# Designing a nanobody against a DUF1127 protein

The target is a DUF1127 domain-containing protein from unclassified Cognatishimia, possibly one domain of it.

Target sequence: MAYAAHYSANTAATAPRAASMLTKLIEKFGQYRLYKQTVAELSMLSNRDLADLGISRSGIKGLALETVYGK

Starting nanobody, numbered sequentially along the chain: EVQLVESGGGLVQAGGSLRLSCAASGSISSSLVAGWYRQAPGKQRVVVASILLSGLILYSNSVKGRFTISRDNAKNTVYLQMNSLKPEDTAVYYCWLARSPTVEYWGQGTQVTVSS

In silico complex, binder last:
Amino acid sequence: MAYAAHYSANTAATAPRAASMLTKLIEKFGQYRLYKQTVAELSMLSNRDLADLGISRSGIKGLALETVYGK
Amino acid sequence: EVQLVESGGGLVQAGGSLRLSCAASGSISSSLVAGWYRQAPGKQRVVVASILLSGLILYSNSVKGRFTISRDNAKNTVYLQMNSLKPEDTAVYYCWLARSPTVEYWGQGTQVTVSS
């Protein structure tokens, strides 16, 4: 632990399992917030505007999921 | 109250390029959606491109691949780079910002004319 722990004091290479779980939870919450915001923003567009942009109103959530979570 | 001023329009030959700018007099950080619309003579105003505060960018099929929307929040400005212009792109181009479904702002419009 001496030199690996010394250097890893400022790295995430050996992060504790509990700290890694917390980081993943924070990332998931951030993605959910962005998804909800993206849905709200797309919902402000009129049905005609959505159609002209190649999106249906029923497709808003699907597009937001793809945008935020990928794939 | 937000005021929007478009600039950069003009006359250009087909295949040419123009950059439109939309300067906002107030903060745009509270705007959820920004976009560009255009209205050709005798036609309805239609969306060209939109950029969400979340960063999602959307284009109409007629301009996809030729136009690029961007935003500089530090300068409270929205841009539309228009490349490979065609005569059918001739229209008055309007900047648009929306803070909510019922609170939106429009610019005065800038004429873009593309000659063959």

All structures and binding effects here are computed estimates that only experiments could confirm.

## S54H/S100D

What does S54H/S100D, a histidine in CDR2 and an acid in CDR3, do to the starting parent? The mutant ranks about the same. H54 keeps the serine's hydrogen bond to target T38 and its packing against target L34, and now leans on T38 too. D100, like the serine, only grazes target M44, while the binder's P101 loses its contact there. Gain and loss may cancel, and the parent stays.

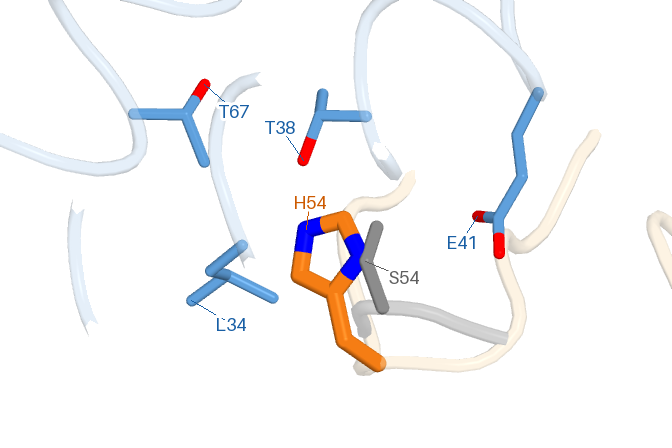
S54H is shown near target L34, T38, E41 and T67, with the old side chain gray, the new one orange and target residues blue. Each close-up shows one of several predicted models, with close polar atoms joined by dashes; only those that persist from model to model count as bonds in the text.

## L53N/S54R

How do two polar CDR2 substitutions, L53N/S54R, fare? The ranking hardly moves, so neither is kept. Binder position 53 bonds to target E41 through the backbone, which asparagine does as leucine did. R54 still lies against target L34 but gives up the hydrogen bond to T38, suggesting that this bond is dispensable here.

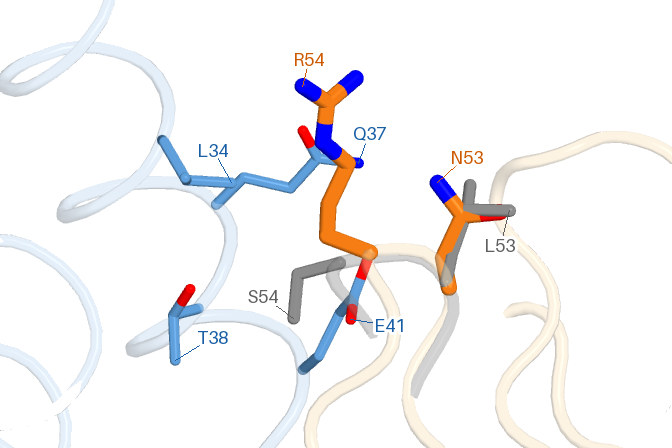
L53N/S54R is shown beside target L34, Q37, T38 and E41.

## L52V/L53D

What follows when L52V/L53D shortens one CDR2 leucine and turns its neighbor into an acid? This mutant ranks better and becomes the parent. D53 retains the backbone bond to target E41 and adds a hydrogen bond to target Q37, though its negative charge sits close to that of E41. V52 still packs against E41 but no longer reaches target L42, and the binder's L58 slips off target I55. The new bond plausibly outweighs these costs, but the two effects cannot be separated.

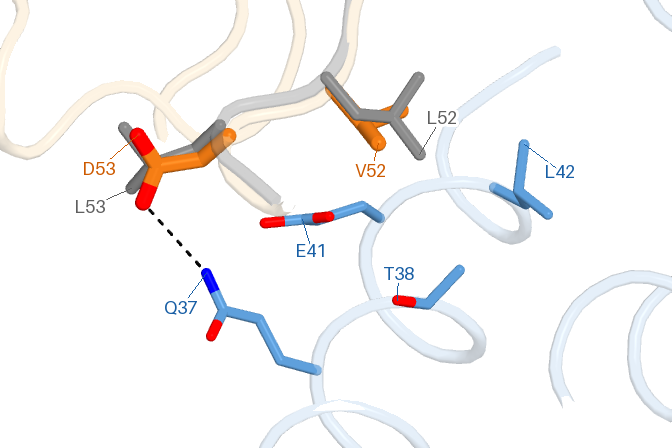
L52V/L53D is shown with target Q37, T38, E41 and L42.

## L56I/L58R

Further along CDR2, what is the effect of L56I/L58R? The mutant ranks far worse and is dropped. In the parent, L56 rests against target L42, L63 and T67, and L58 against target L53. The mutant has no reliably predicted binding arrangement, so its contacts cannot be read. Arginine may be ill suited to this greasy patch, and isoleucine's branch near the backbone may fit it differently.

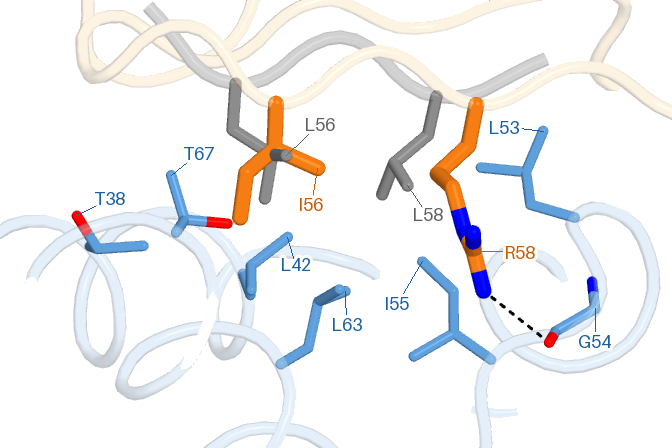
L56I/L58R is shown among target T38, L42, L53, I55, L63 and T67.

## L32T/L58I

Suppose L32T/L58I puts threonine in CDR1 and an isomer of leucine in CDR2: how does that compare? It ranks far worse, again without a dependable model of the complex, and the parent stands. The binder's L32 had covered target E41 and M44, and its L58 had met target L53. Both replacements branch close to the backbone and may lack leucine's reach, though either could be responsible.

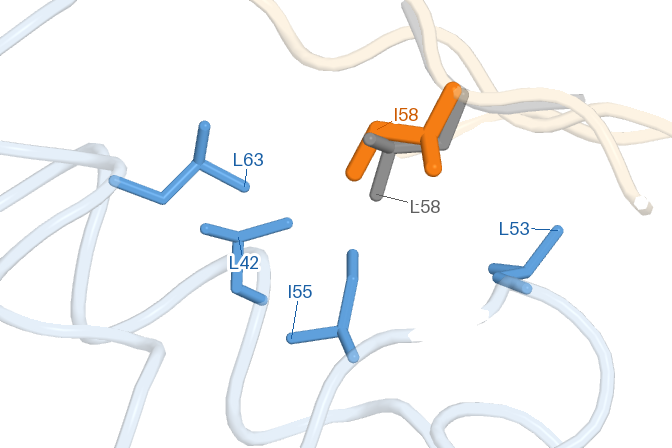
L58I is shown next to target L42, L53, I55 and L63.

## L32K

What about a positive charge in CDR1, with L32K alone? Lysine ranks better and passes into the parent. K32 keeps the leucine's packing against target M44 but not against E41, and the binder's S54 gains contact with target Q37. Lysine's long carbon stem can stand in for a hydrophobic side chain. Its charge may also suit the acidic surroundings, although no salt bridge appears.

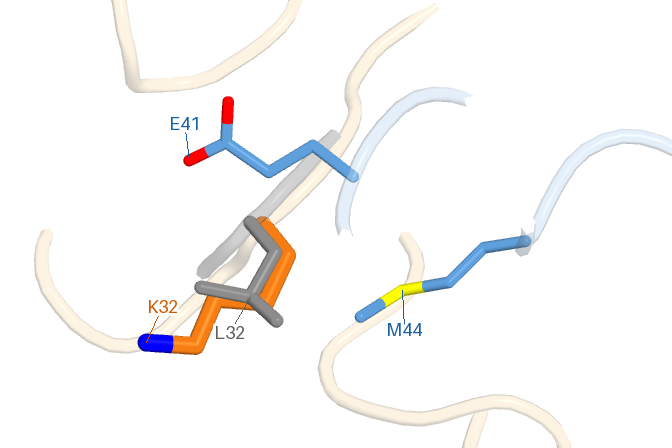
L32K is shown beside target E41 and M44.

## S50D

How does the design respond to S50D, at the start of CDR2? It ranks far worse, with no trustworthy placement on the target, so serine remains. S50 only brushes target L45 and L53. An aspartate there would probably have to shed water beside two leucines that offer its charge no partner. A residue with little contact can still be tightly constrained.

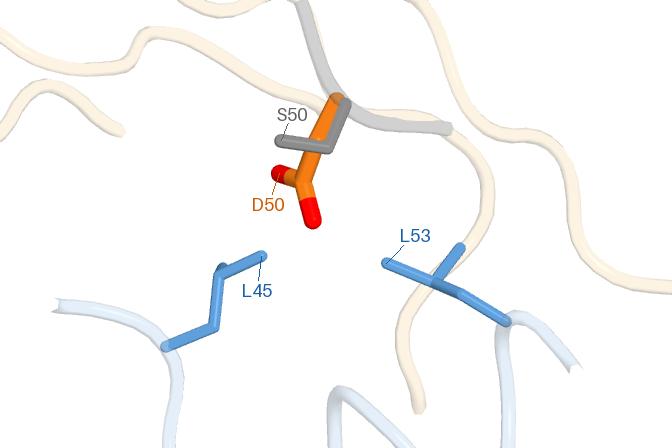
S50D is overlaid on the parent's pose near target L45 and L53.

## K32P/S54A

Where does K32P/S54A, a proline in CDR1 and an alanine in CDR2, leave the design? The pair ranks far worse and is set aside. P32 contacts target E41 as well as M44. A54 loses the serine's side-chain bonds to target T38 and E41 but packs against Q37 and T38 and keeps the backbone bond to E41, which the binder's D53 now also makes. These contacts do not readily explain so large a drop. Proline removes a charge and restricts the backbone, and either could matter.

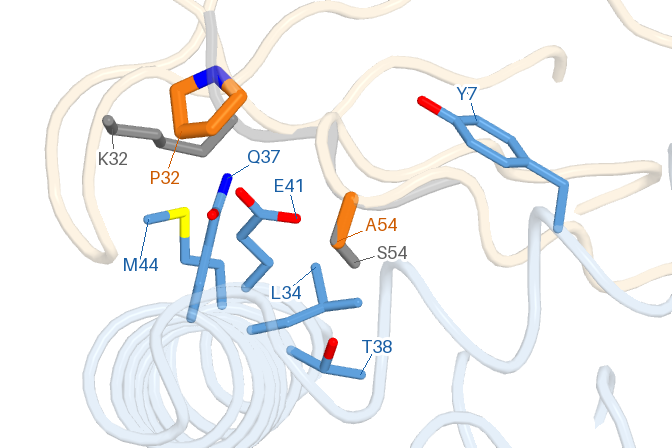
K32P/S54A is shown with target L34, Q37, T38, E41 and M44.

## S54A/E104D

And if the alanine comes with a shorter CDR3 acid, as S54A/E104D? This combination ranks better, and both substitutions are carried forward. A54 again exchanges the hydroxyl's hydrogen bonds for packing against target T38, keeping its contact with Q37. The binder's K32 now packs on target E41, and D53 makes its backbone bond there. Position 104 has no steady target contact with either acid. Alanine is the likelier contributor, though it is not isolated, and its showing here points to proline as the previous mutant's problem.

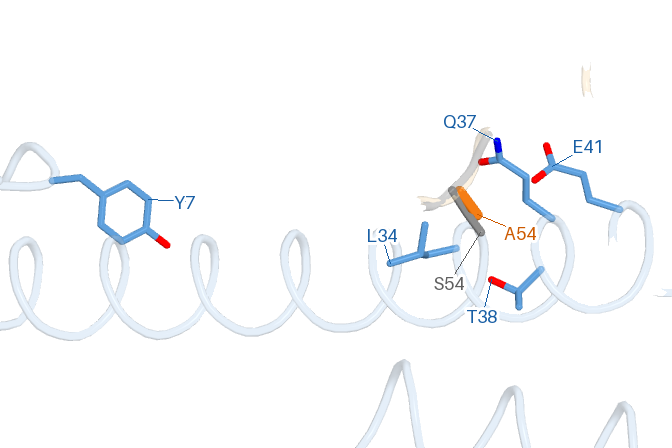
S54A is shown near target L34, Q37, T38 and E41.

## S50N/L56I

What happens with S50N/L56I, both in CDR2? The result ranks far worse, leaving the parent in place. N50 presses against target L45 and L53, which serine scarcely reached. I56 trades target L42 for T38 and T67 while keeping L63, and the binder's framework Q44 loses packing against target R48. Added contact need not help: a polar amide against leucines may be costly, as may leaving L42.

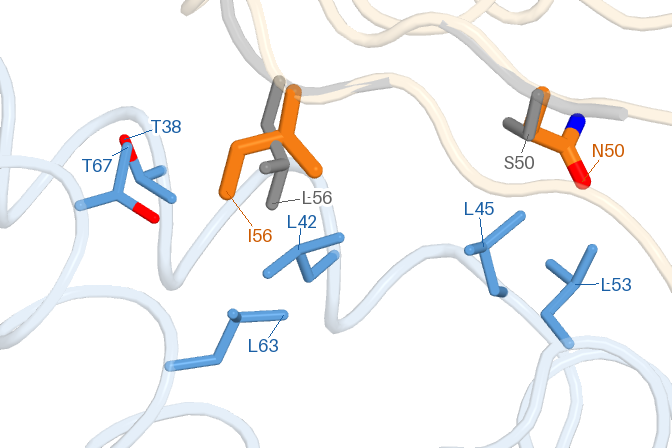
S50N/L56I is shown among target T38, L42, L45, L53, L63 and T67.

## K32R/D53T

How does K32R/D53T, which exchanges one base for another and removes an acid, compare? It ranks level with the parent and is not adopted. R32 covers target E41 and M44 as lysine did. T53 removes the like-charge pairing with E41 and hydrogen bonds to both Q37 and E41. Meanwhile, the binder's A54 shifts from target Q37 to L34, and its V33 and Q44 lose packing on target E41 and R48, respectively. These losses may offset the friendlier chemistry.

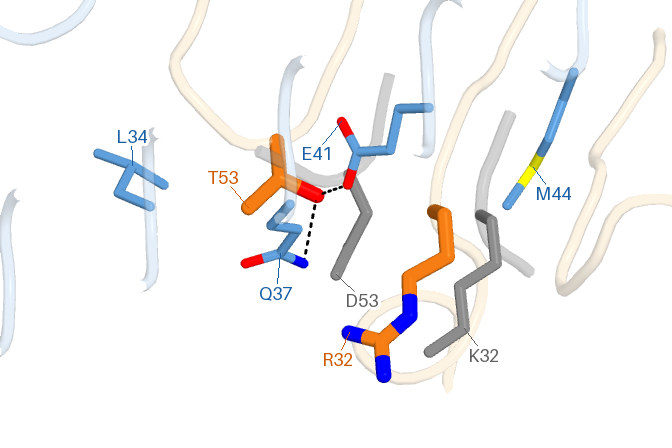
K32R/D53T is shown with target L34, Q37, E41 and M44.

## K32V/A54S

What comes of K32V/A54S, which places valine in CDR1 and returns serine to CDR2? The mutant ranks worse and is discarded. V32 only skims target E41 and no longer packs on M44. S54 regains its hydrogen bond to target T38 but lacks alanine's packing against Q37 and T38 and the backbone bond to E41. Both sites lose contact, so both may contribute.

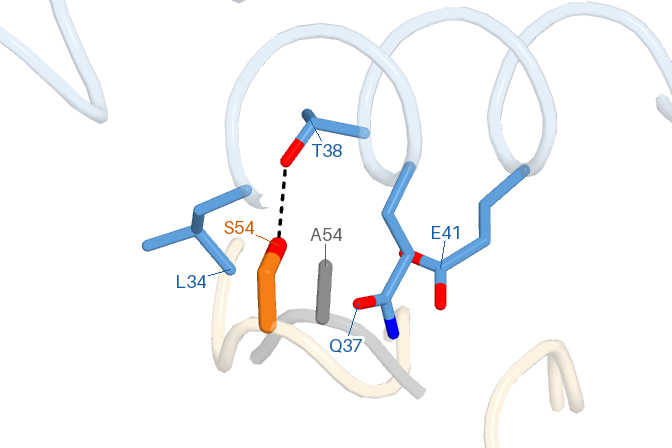
K32V/A54S is represented by A54S, near target L34, Q37, T38 and E41.

## A54Y

What does an aromatic ring do in CDR2, with A54Y? Tyrosine ranks far worse, and alanine is retained. Y54 lies against target L34, T67 and V68, abandoning Q37, T38 and the backbone bond to E41, while the binder's V52 picks up target L42. Histidine and arginine were tolerated here in an earlier parent, so size alone is an incomplete explanation. This ring seems to draw the loop away from its usual partners.

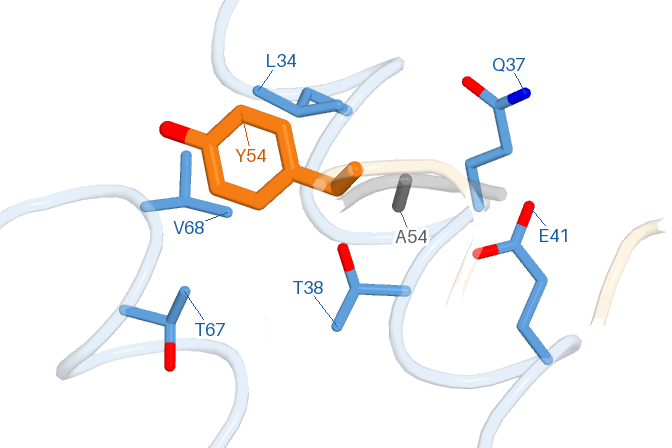
A54Y is shown among target L34, Q37, T38, E41, T67 and V68.

## V33N

How does V33N, an amide in place of a CDR1 valine, turn out? It ranks far worse and goes no further. V33 packs against target E41 and M44, whereas N33 replaces that packing with a hydrogen bond to the backbone of E41. The bond apparently fails to repay the lost nonpolar contact and the cost of taking an amide out of water.

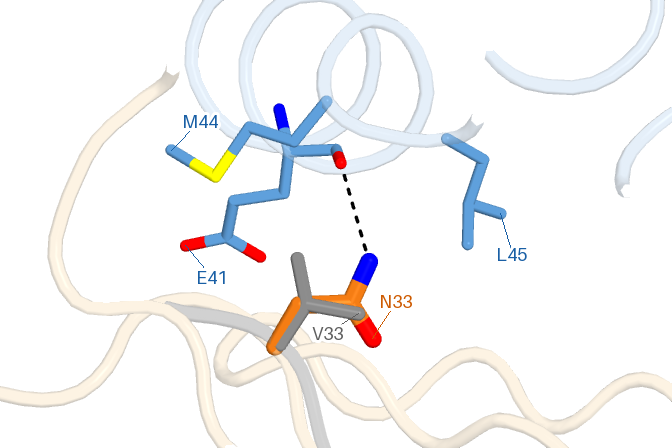
V33N is shown beside target E41, M44 and L45.

## A54G

What is the effect of removing a CDR2 methyl group with A54G? Glycine ranks worse, so the parent is unchanged. G54 keeps the backbone bond to target E41 but loses the packing against Q37 and T38. Elsewhere, the binder's L58 gains target L63, and its Q44 loses packing on target R48. This single substitution suggests that the methyl is useful, by filling space or by limiting the loop's flexibility.

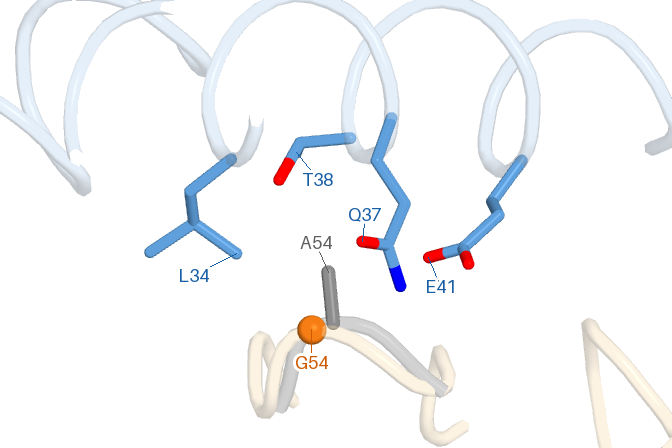
A54G is shown near target L34, Q37, T38 and E41.

## D53R/S100W

What if D53R/S100W reverses a CDR2 charge and puts tryptophan in CDR3? The mutant ranks far worse and is not kept. R53 forms a salt bridge with target E41 but loses the hydrogen bond to Q37. Next door, A54 moves toward target L34, giving up Q37, T38 and its backbone bond to E41. W100 finds no steady contact, where serine had grazed target M44. The salt bridge may come at the price of the loop's fit, though tryptophan could share the blame.

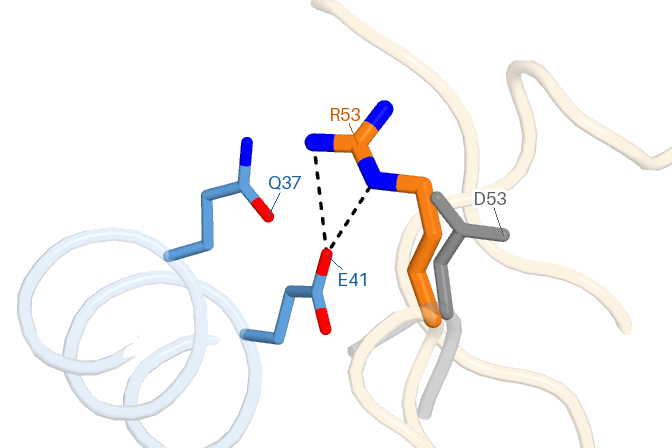
D53R is shown with target Q37 and E41.

## L58G/P101G

How do glycines in CDR2 and CDR3, L58G/P101G, affect the design? They rank far worse, yield no confidently modelled complex, and are left behind. The binder's L58 had packed against target L53, and its P101 against target M44. Glycine removes both side chains and loosens the backbone, which probably undermines the fit, though the individual effects are unknown.

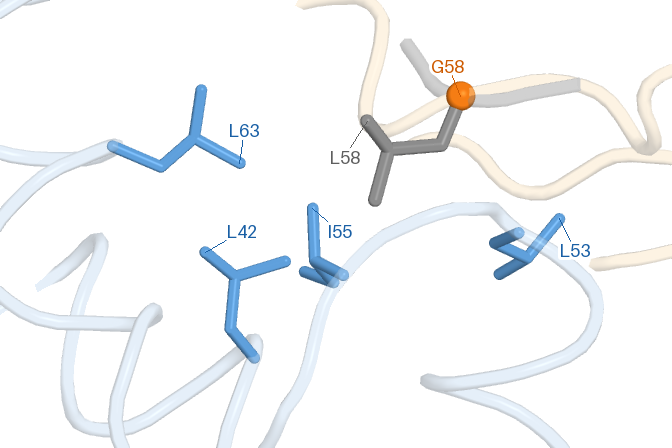
L58G is overlaid on the parent's pose near target L42, L53, I55 and L63.

## V52L/A98L

What do leucines in CDR2 and CDR3 bring, as V52L/A98L? This mutant ranks better and takes over as the parent. L52 reaches target T38 and L42 in addition to E41. L98 packs against target M44, which alanine hardly reached. The binder's K32 and V33 lose contact with E41, and V33 with M44 too, so the leucines seem to take over that surface. Restoring L52 also suggests that D53 drove the earlier gain from L52V/L53D.

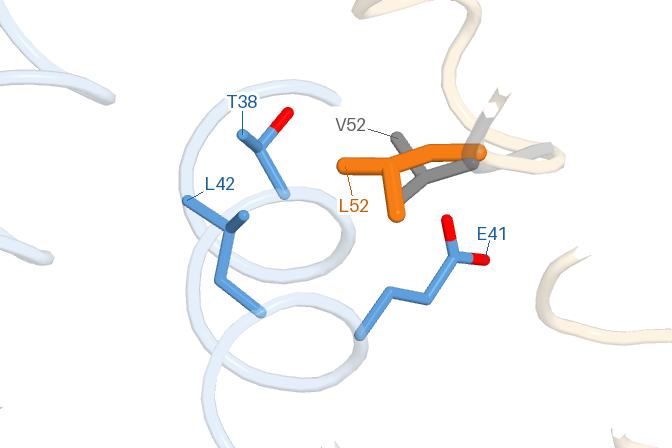
V52L is shown beside target T38, E41 and L42.

## L52M/L98I

How do other hydrophobic shapes compare at those sites, with L52M/L98I? They rank worse, and the leucines stay. M52 holds target E41 and L42 but loses T38. I98 still meets target M44, and the binder's V33 regains E41. With the chemistry so similar, shape is the likely difference, at either site or both.

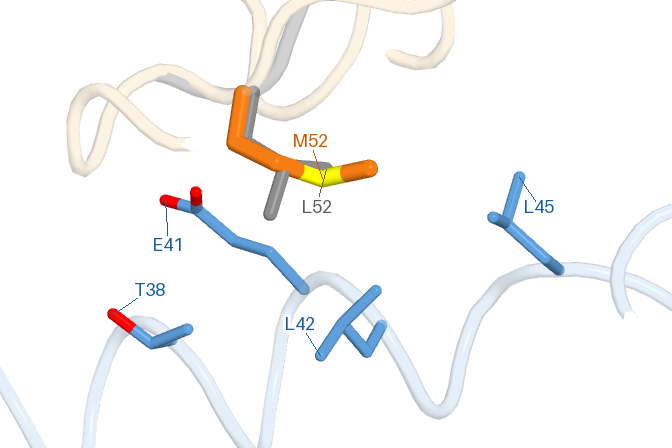
L52M is shown among target T38, E41, L42 and L45.

## What the target wants from a binder

The best design carries L32K/L53D/S54A/A98L/E104D. It ranks far better than the start and has a confidently predicted interface.

Final sequence: EVQLVESGGGLVQAGGSLRLSCAASGSISSSKVAGWYRQAPGKQRVVVASILDAGLILYSNSVKGRFTISRDNAKNTVYLQMNSLKPEDTAVYYCWLLRSPTVDYWGQGTQVTVSS

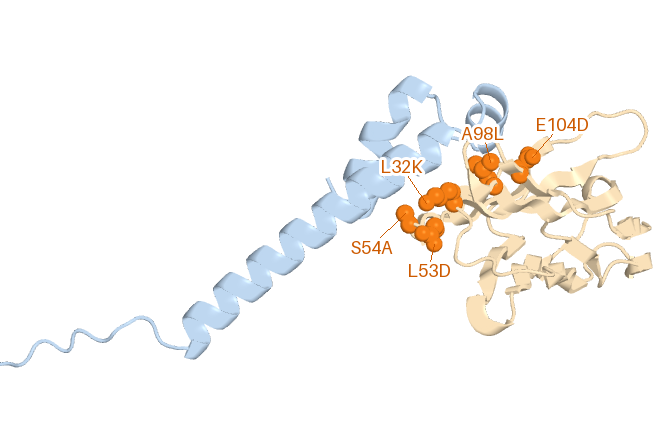
The final complex is shown with the target pale blue, the binder pale orange and side chains that differ from the start as orange spheres.

The predictions favor nonpolar packing along the target's helices, led by CDR2. Binder L52 covers target T38, E41 and L42, binder L56 meets T38, L42, L63 and T67, and binder L58 meets target L53 and I55. In CDR3, W96 rests on target L45, while L98 and P101 join CDR1's K32 around target M44. Position 32 appears to suit a long, basic side chain.

At target Q37, T38 and E41, the models favor alanine at binder position 54 and a short hydrogen-bonding residue at 53, either aspartate or possibly threonine, with both backbones bonded to E41. The framework contributes too: Y37 and Q44 hydrogen bond to target D49 and R48, respectively, and V47 packs against target D49 and L53. These residues and W96 were never varied, so their importance is inferred from contacts alone.

The predictions argue against aspartate at binder position 50, asparagine at 33, and tyrosine or glycine at 54. Paired substitutions also counsel caution with asparagine at 50, proline or short branched residues at 32, arginine at 53, and any replacement of L56 or L58. An extra hydrogen bond or salt bridge is not expected to strengthen binding if it displaces the packing around it.